# Fitting a minibinder to a greasy sheet with acidic edges

Exposed β-strands carrying aromatic and aliphatic side chains, bordered by aspartates and glutamates, pose a double problem. A binder has to cover the greasy surface without crowding it, and also accommodate the charges nearby. Our target, a DUF2188 domain-containing protein from Pseudomonadota, offers such a site.

Target sequence: MRRVQQPMEQQQRSKNTTLIVLAAFKRGEDGDLRPAFEAQQMPSKDDAVARAKLMSRGYAGVIAWKMPANPDEGEFGEPEVLWQHG

The starting binder has 93 residues and meets the target with three helices.

Starting sequence: NKKKKAKKKIKKRLKKTLRKIARKIKKTRNKRIRRLLKYLYRRNARALRELNKNDDDDDDGDDEFFRYSPQFLIMDPLSEILLRFIEKEEKKQ

This is the structural model for those sequences.
């Protein structure tokens, strides 16, 4: 598998930025929830919500959230759920 | 300086999150929820180890976002969301 560098993965700024993230979970053989993949940063809330809705039928749980962040100052706000299923 | 202070804040938040998860693991009676909490714990603990590993390894000035651990920026907020959800479900019970 080739490592892909995405130039748009830099979300940090000298001021506040908004992190938008999508996570999904699948149900294992025992009914346990396990992450289906590494949580992914999304370019916009519309993209995250659209993808979360599309994925909701294929996964046991899907969560999209946004969070204000200022990594340079070590400041992170509270996450706000944009879409949740499961 | 500013970066050192920010890194210290991030470590503090991660340690707080780890303590919250550990406490919930002990209190949770549902095996499936406990397994999820253990996963969250391991991923946040990994993020903390990555931060500690990079304390003095900043000699070329690469992407500063990478130094603050992308896993922390994702896993810590996810842990907060899931802890809230689990607490809400347990109150219904």
């Amino acid at each position: 598998m080739r490592r892909v560098q995405q130039p748009m993965e830099q979300q940090q700024r000298s001021k506040n930025t908004t992190l938008i993230v999508l996570a999904a979970f699948k149900r294992g053989e025992d009914g346990d929830l396990r992450p289906a993949f590494e949580a992914q940063q999304m370019p916009s809330k519309d993209d995250a919500v659209a993808r979360a809705k599309l994925m909701s039928r294929g996964y046991a749980g899907v969560i999209a959230w946004k969070m204000p962040a200022n990594p340079d100052e070590g400041e992170f706000g509270e996450p706000e759920v944009l879409w949740q299923h499961g | 300086n500013k970066k050192k202070k920010a890194k210290k804040k991030i470590k503090k938040r991660l340690k707080k999150t780890l303590r919250k998860i550990a406490r919930k693991i002990k209190k949770t009676r549902n095996k499936r929820i406990r397994r999820l909490l253990k996963y969250l714990y391991r991923r946040n603990a990994r993020a903390l180890r990555e931060l500690n590993k990079n304390d003095d390894d900043d000699d070329d000035g690469d992407d500063e976002f990478f130094r603050y651990s992308p896993q922390f920026l994702i896993m810590d907020p996810l842990s907060e969301i899931l802890l809230r959800f689990i607490e809400k479900e347990e109150k219904k019970q």

All structures here are computer models, and the effects on binding are predicted from them rather than measured. Each variant makes several changes to the binder and is compared with the best design so far.

## 1. Arg32, Pro77 and Leu78

Problem: Binder Arg32 touches the target's Gly31, near the like-charged Arg27. Binder Pro77 rests on target Met67 and Pro79, and binder Leu78 on target Phe25 and Trp65. What do Arg32→Glu, Pro77→Phe and Leu78→Phe do?

Solution: Predicted affinity is lower, so the starting design stays. The model cannot place this variant reliably. Added bulk against the sheet may be responsible, but there are no dependable contacts to check.

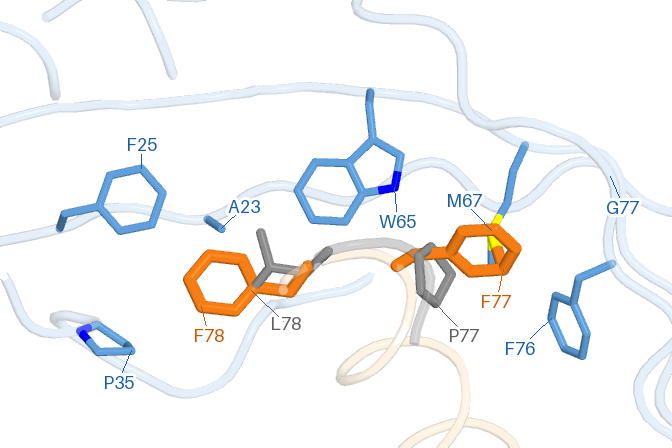
Pro77→Phe and Leu78→Phe near target Phe25, Trp65 and Met67, with old side chains gray, new ones orange and target residues blue. In every panel, a dashed line is a polar contact in that particular model; only those that persist from model to model count as bonds in the text.

## 2. Ala6, Arg13 and Leu36

Problem: Binder Ala6 sits against the target's Glu73, and binder Arg13 lies on target Phe76, hydrogen-bonding to its backbone. Leu36 has no regular partner. How do Ala6→Ile, Arg13→Gly and Leu36→Phe fare?

Solution: They are expected to reduce affinity and are dropped. The binding geometry becomes uncertain. Glycine cannot supply arginine's side-chain hydrogen bond and tends to loosen helices, while isoleucine may crowd its neighbors.

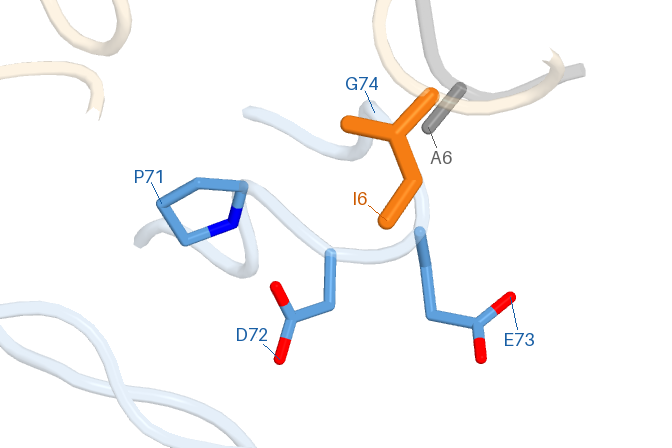
Ala6→Ile beside target Asp72, Glu73 and Gly74, with the variant laid onto the earlier design's pose.

## 3. Leu36, Tyr39 and Asp63

Problem: Of these binder residues, only Tyr39 keeps a contact, with the target's Pro35. What follows from Leu36→Ala, Tyr39→Thr and Asp63→Gly?

Solution: Predicted affinity falls, and the starting design remains. No trustworthy arrangement emerges. The smaller side chains might weaken the interface or the binder's own fold.

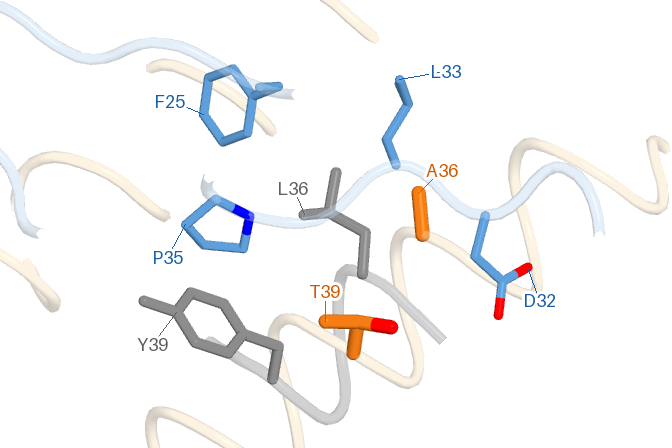
Tyr39→Thr and Leu36→Ala near target Phe25, Leu33 and Pro35.

## 4. Ala6, Leu36, Leu82 and Arg84

Problem: Binder Ala6 meets the target's Glu73, and Leu36 has no lasting contact. Binder Leu82 grazes target Phe25 and Ile63, while binder Arg84 forms a salt bridge with target Glu78. What about Ala6→Gln, Leu36→Ile, Leu82→Thr and Arg84→Phe?

Solution: The set is expected to reduce affinity and is discarded. Its placement is too uncertain to interpret, although phenylalanine cannot replace a salt bridge.

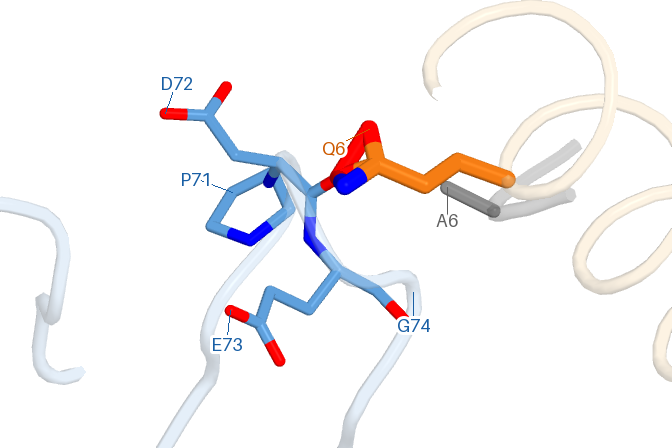
Ala6→Gln next to target Pro71, Asp72 and Glu73.

## 5. Lys9, Phe66, Pro77 and Phe85

Problem: Binder Lys9 touches the target's Gly74 and pairs with its Glu75. In the binder's third helix, Phe66 lacks a partner, Pro77 meets target Met67 and Pro79, and Phe85 brushes target Gln84 and Gly86. What happens with Lys9→Arg, Phe66→Arg, Pro77→Ser and Phe85→Leu?

Solution: Predicted affinity is higher, making this the best design so far. Ser77 keeps proline's partners and adds a hydrogen bond to the target's Trp65. Arg9 engages target Glu73 through a salt bridge and a backbone hydrogen bond, Leu85 settles against target Gln84, and Arg66 remains unpartnered. The new polar contacts plausibly help, though no change is tested alone.

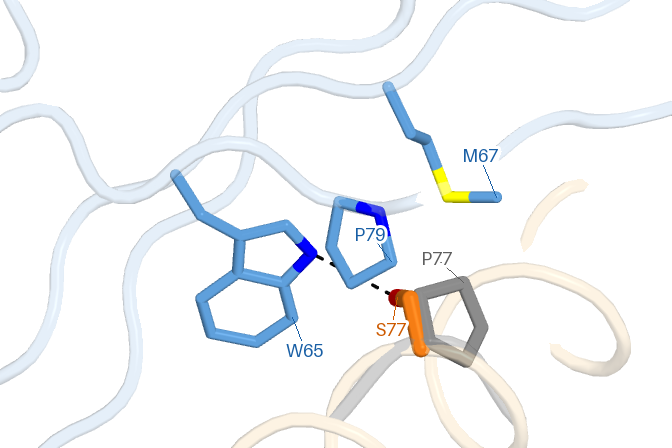
Pro77→Ser among target Trp65, Met67 and Pro79.

## 6. Tyr39, Pro70 and Leu73

Problem: Binder Tyr39 lies on the target's Pro35, binder Pro70 skims target Leu19 and Gln41, and binder Leu73 contacts target Leu19, Met67 and Phe76. Does the site suit Tyr39→Ile, Pro70→Ile and Leu73→Ile?

Solution: The trio is expected to enhance affinity and is carried forward. Ile70 and Ile73 both reach the target's Pro71, as do binder Arg66 and Ser69. Ile39 only grazes target Arg34, and the Ser77 hydrogen bond disappears. Better coverage of the nonpolar proline ring may outweigh those losses.

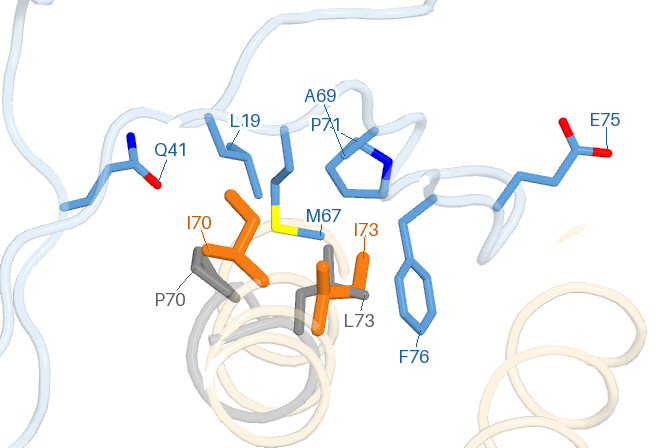
Leu73→Ile and Pro70→Ile near target Leu19, Met67, Pro71 and Phe76.

## 7. Arg13, Ile73, Asp76 and Leu85

Problem: Binder Arg13, Ile73 and Asp76 surround the target's Phe76, with Ile73 also meeting target Met67 and Pro71. Binder Leu85 touches target Gln84. What comes of Arg13→Phe, Ile73→Met, Asp76→Ile and Leu85→Met?

Solution: Predicted affinity is about the same, so the best design so far stands. Phe13, Met73 and Ile76 all contact the target's Phe76, and Met85 keeps target Gln84. Extra nonpolar surface may offset the loss of Arg13's hydrogen bond and of binder Lys2's salt bridge.

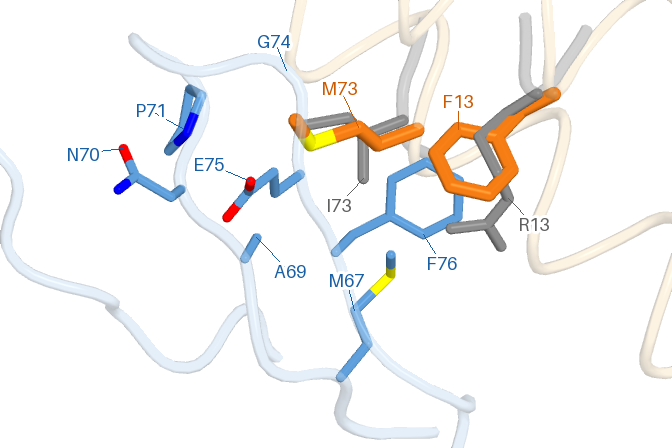
Ile73→Met and Arg13→Phe around target Pro71, Gly74 and Phe76.

## 8. Arg32, Leu36 and Leu78

Problem: Binder Arg32 now hydrogen-bonds to the backbone of the target's Asp30, still near target Arg27. Binder Leu36 brushes target Leu33, and binder Leu78 rests on target Phe25 and Trp65. Do Arg32→Gln, Leu36→Ile and Leu78→Phe matter?

Solution: Little change in affinity is expected, and they are not kept. Phe78 extends to the target's Ala23 and Pro35, and Ile36 meets target Leu33. Gln32 sheds both the repulsion and the hydrogen bond. Phenylalanine can apparently fit at 78, but more contact need not mean tighter predicted binding.

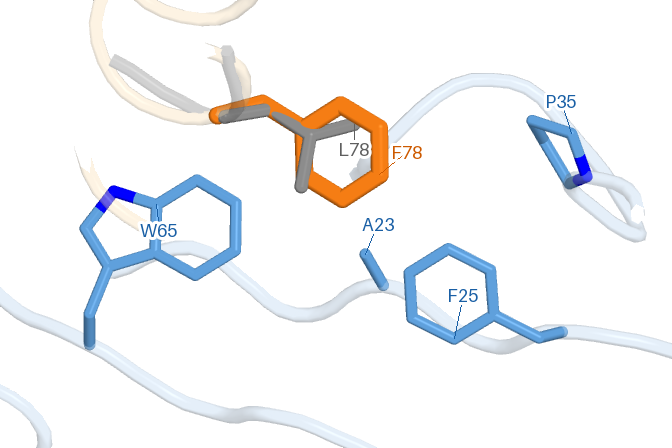
Leu78→Phe facing target Ala23, Phe25, Pro35 and Trp65.

## 9. Ala6, Ile10, Arg32 and Leu85

Problem: Binder Ala6, Ile10, Arg32 and Leu85 touch the target's Glu73, Gly74, Gly31 and Gln84, respectively. How does the design respond to Ala6→Gly, Ile10→Thr, Arg32→Lys and Leu85→Val?

Solution: Predicted affinity drops, and the variant is set aside. Gly6, Thr10 and Val85 make only glancing contacts. Lys32 loses the hydrogen bond to target Asp30 yet stays near target Arg27. Trimming several side chains at once probably loosens the fit.

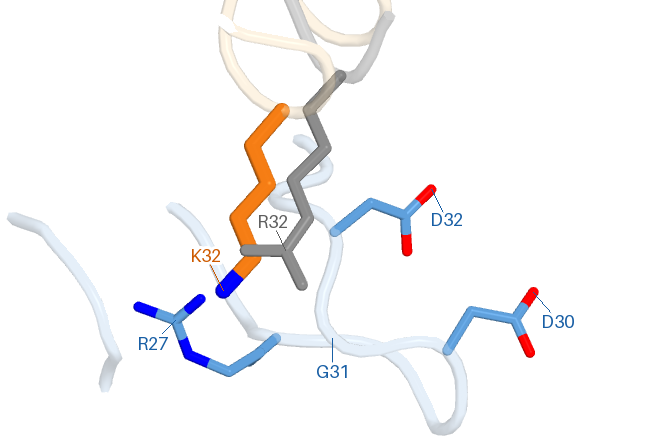
Arg32→Lys near target Arg27, Asp30 and Gly31.

## 10. Lys2, Arg32 and Ile81

Problem: Binder Lys2 pairs with the target's Glu73, binder Arg32 sits by target Arg27, Asp30 and Gly31, and binder Ile81 covers target Ile63, Trp65, Pro79 and Val81. What is the effect of Lys2→Arg, Arg32→Lys and Ile81→Val?

Solution: Affinity is expected to rise, giving a new best design so far. Arg2 keeps the salt bridge, Lys32 moves off the target's Arg27, and binder Val81 retains every partner except target Val81. Binder Ser77 again hydrogen-bonds to target Trp65, perhaps because valine lets the helix settle differently. Lys32 also appeared in variant 9, so it is no guarantee of improvement.

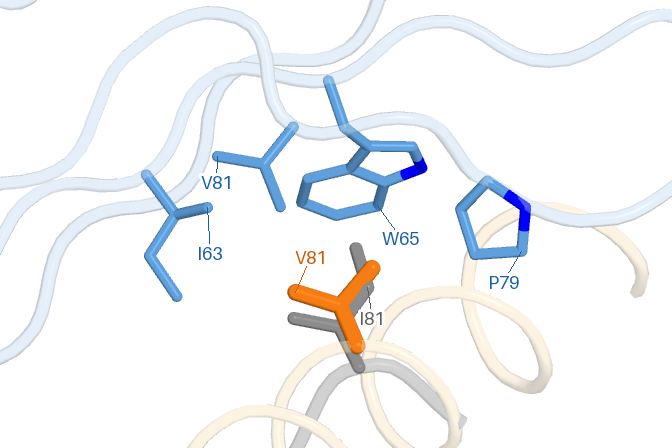
Ile81→Val over target Ile63, Trp65, Pro79 and Val81.

## 11. Ile21, Met75 and Leu78

Problem: Binder Ile21 and Met75 have no persistent contact with the target, while binder Leu78 leans on its Trp65. Where do Ile21→Leu, Met75→Ile and Leu78→Gly lead?

Solution: Predicted affinity is essentially unchanged, and the previous design is retained. Leu21 and Ile75 remain unengaged, and Gly78 scarcely reaches the target's Trp65. Together with variant 8, this suggests that position 78 tolerates very different sizes.

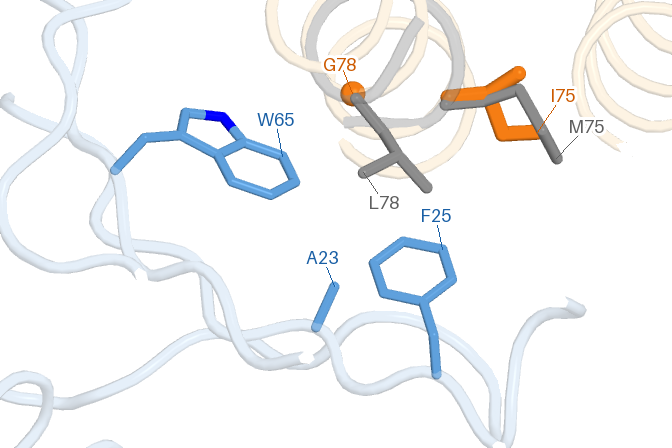
Leu78→Gly and Met75→Ile near target Ala23, Phe25 and Trp65.

## 12. Ile39, Ser77 and Leu85

Problem: Binder Ile39 skims the target's Leu33, Arg34 and Pro35. Binder Ser77 hydrogen-bonds to target Trp65 beside Met67, and binder Leu85 touches target Ile63 and Gln84. What do Ile39→Pro, Ser77→Asp and Leu85→Met bring?

Solution: Predicted affinity is much lower, so none is kept. Asp77 preserves the hydrogen bond but puts a charge among the target's Trp65, Met67 and Pro79, where shedding water is probably costly. Pro39 loses contact and may disrupt its helix. Met85, tolerated in variant 7, holds only target Ile63.

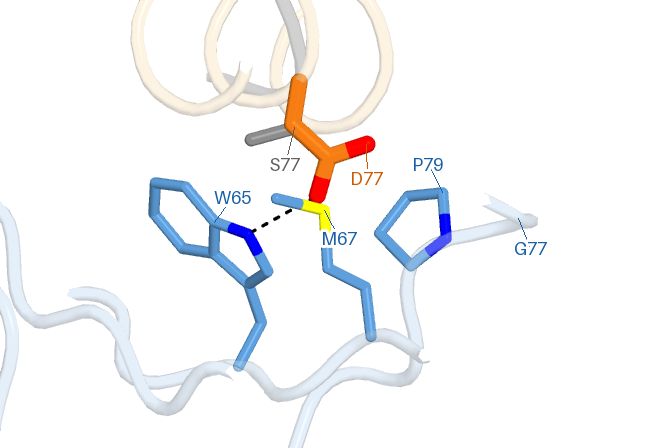
Ser77→Asp amid target Trp65, Met67 and Pro79.

## 13. Arg2, Arg9, Ile73 and Asp76

Problem: Binder Arg2 and Arg9 form salt bridges with the target's Glu73, and Arg9 with its Glu75 too. Binder Ile73 meets target Met67, Pro71 and Phe76, the last shared with binder Asp76. How do Arg2→Ala, Arg9→Gln, Ile73→Val and Asp76→Tyr compare?

Solution: They are expected to reduce affinity and are not adopted. Those salt bridges vanish, Val73 trades the target's Pro71 for Leu19, and Tyr76 makes only light contact. Lost charge pairing along the acidic edge is a likely contributor.

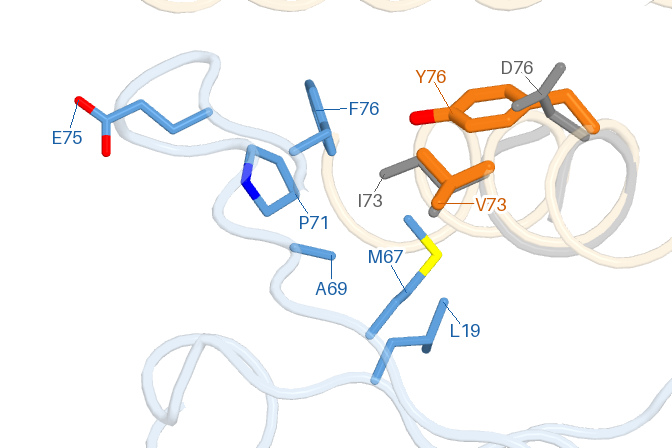
Ile73→Val and Asp76→Tyr near target Leu19, Met67, Pro71 and Phe76.

## 14. Arg2, Arg66, Ser77 and Val81

Problem: Binder Arg2 and Arg66 pair with the target's Glu73 and Asp72, respectively, while binder Ser77 and Val81 flank target Trp65. What results from Arg2→Tyr, Arg66→Asp, Ser77→Met and Val81→Tyr?

Solution: Predicted affinity falls sharply, and the variant is dropped. The model finds no convincing way to seat it. Asp66 could repel the target's Asp72, and the larger residues at 77 and 81 could crowd the sheet.

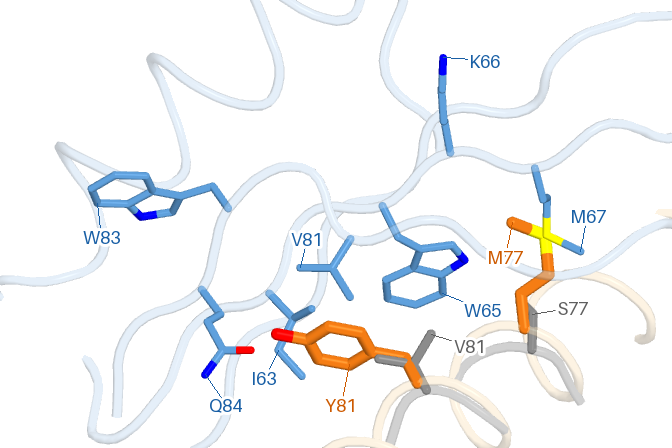
Ser77→Met and Val81→Tyr near target Ile63, Trp65 and Met67, with the variant laid onto the earlier design's pose.

## 15. Arg43, Arg66 and Ile73

Problem: Binder Arg43 grazes the target's Pro35, binder Arg66 touches target Pro71 and pairs with its Asp72, and binder Ile73 contacts target Met67, Pro71 and Phe76. What changes with Arg43→Glu, Arg66→Tyr and Ile73→Asn?

Solution: Lower affinity is predicted, leaving the best design so far in place. Glu43 has no partner, and Tyr66 keeps its neighbors without the salt bridge. Asn73 leaves the target's Pro71 and sits among its Leu19, Met67 and Phe76, probably poor company for a polar amide.

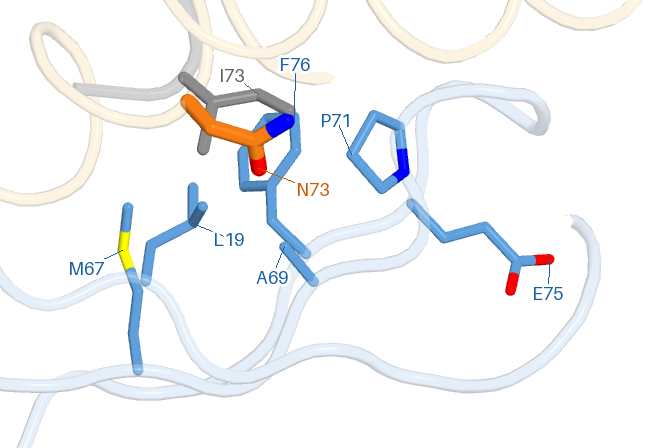
Ile73→Asn among target Leu19, Met67 and Phe76.

## 16. Lys5, Arg43, Asp76 and Glu80

Problem: Binder Lys5 is unengaged, and binder Arg43 brushes the target's Pro35. Binder Asp76 lies on target Phe76, while binder Glu80 skims target Phe76 and Pro79. What do Lys5→Arg, Arg43→Lys, Asp76→Ile and Glu80→Gln do together?

Solution: They are expected to enhance affinity, and all are carried forward. Lys43 forms a salt bridge with the target's Glu38, Gln80 rests on its Pro79, Ile76 stays on its Phe76, and Arg5 grazes its Glu73. Removing negative charges near an acidic target may help. Ile76 also appeared in the neutral variant 7, so it cannot simply take the credit.

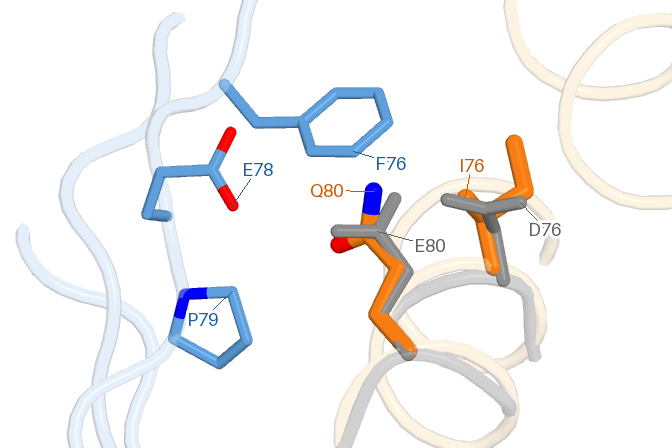
Glu80→Gln and Asp76→Ile beside target Phe76, Glu78 and Pro79.

## 17. Arg13, Arg35, Asp62 and Ser77

Problem: Binder Arg13 hydrogen-bonds to the backbone of the target's Phe76, and binder Ser77 to target Trp65. Binder Arg35 pairs with target Asp30, and binder Asp62 brushes target Asp72. How do Arg13→Tyr, Arg35→Lys, Asp62→Leu and Ser77→Leu perform?

Solution: A large loss of affinity is predicted, and they are discarded. Lys35 keeps the salt bridge and Leu62 has no partner, but both hydrogen bonds are gone. Leu77 leaves the target's Trp65 for its Met67, Phe76 and Pro79. Since variant 7 tolerated an aromatic residue at 13, bulk at 77 is the stronger suspect.

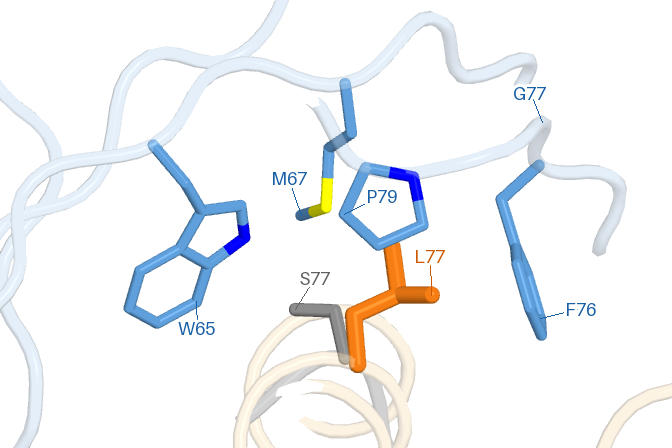
Ser77→Leu near target Trp65, Met67, Phe76 and Pro79.

## 18. Ile33, Ser69 and Leu82

Problem: Binder Ile33 makes no regular contact. Binder Ser69 touches the target's Pro71 and hydrogen-bonds to its backbone, and binder Leu82 rests on target Phe25. What follows Ile33→Ala, Ser69→Val and Leu82→Val?

Solution: Predicted affinity is higher, and this becomes the best design so far. Val69 stays on the target's Pro71 without the hydrogen bond, and Ala33 remains unengaged. Val82 eases off target Phe25 as binder Leu36 reaches it, and binder Ile10 gains target Phe76. Nonpolar repacking may explain the gain, though the contacts single out no cause.

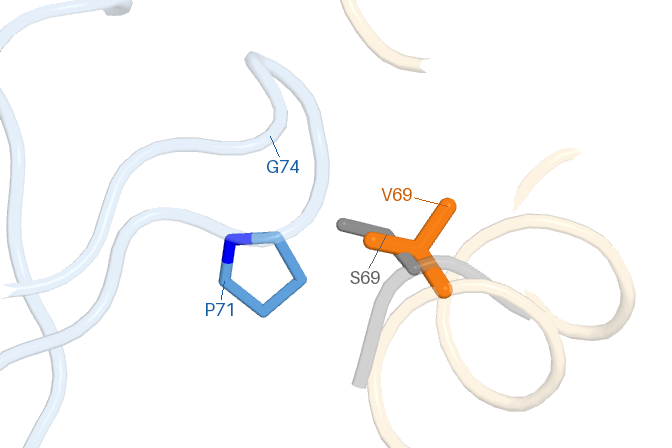
Ser69→Val beside target Pro71 and Gly74.

## 19. Arg2, Leu36 and Gln80

Problem: Binder Arg2 touches the target's Asp72 and pairs with its Glu73. Binder Leu36 meets target Phe25, and binder Gln80 meets target Pro79. What is the result of Arg2→Gln, Leu36→Trp and Gln80→Arg?

Solution: The combination is expected to reduce affinity and is not kept. Gln2 replaces its salt bridge with a hydrogen bond, Trp36 adds target Leu33, and Arg80 pairs with target Glu78. However, binder Ile39 loses target Arg34 and binder Lys43 loses target Glu38, suggesting that tryptophan may displace the second helix.

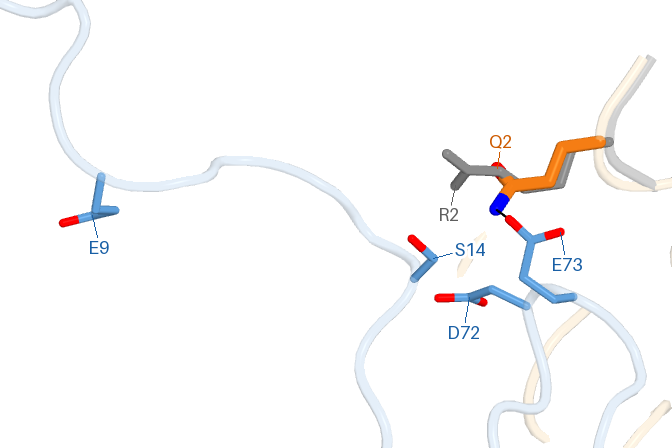
Arg2→Gln near target Asp72 and Glu73.

## What the target wants

The overall best is variant 18, which accumulates the changes from variants 5, 6, 10, 16 and 18. Its predicted affinity is much higher than the starting design's, and its interface is modelled with confidence.

Final sequence: NRKKRAKKRIKKRLKKTLRKIARKIKKTRNKKARRLLKILYRKNARALRELNKNDDDDDDGDDEFRRYVIQFIIMISLSQVVLRLIEKEEKKQ

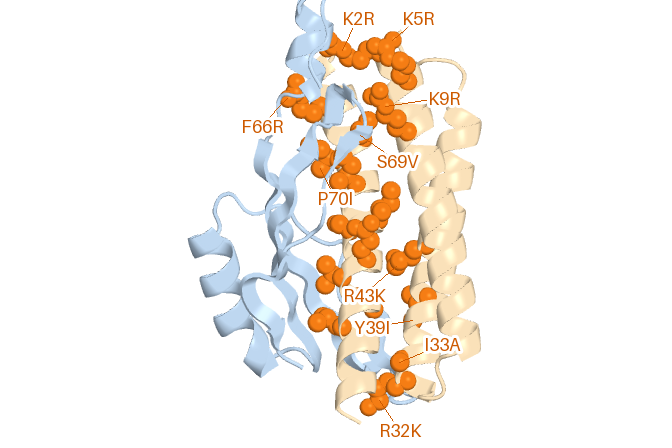
The final complex, with the target pale blue, the binder pale orange and side chains that differ from the start shown as orange spheres.

Because changes came in groups, these preferences are inferences. The predictions favor a largely nonpolar face on the binder's third helix. Its Val69, Ile70, Ile73, Ile74 and Ile76 cover the target's Leu19, Val21, Met67, Pro71 and Phe76, while its Val81 and Leu85 reach target Ile63. Binder position 77 appears to need a small, uncharged side chain, with serine able to hydrogen-bond to target Trp65. Neighboring position 78 seems more forgiving.

Around this patch, the predictions favor positive charge. Binder Arg2 and Arg9 meet the target's Glu73 and Glu75, and binder Arg35, Lys43, Arg66 and Arg84 pair with target Asp32, Glu38, Asp72 and Glu78, respectively. In the binder's first helix, Ala6, Ile10 and Arg13 fit along the target's stretch from Glu73 to Phe76.

On the binder, the predictions argue against bulk or charge at 77, a large ring at 36 or 81, a polar residue at 73, proline at 39, replacing Ala6, and removing the positive charges that face the target's Asp72 and Glu73.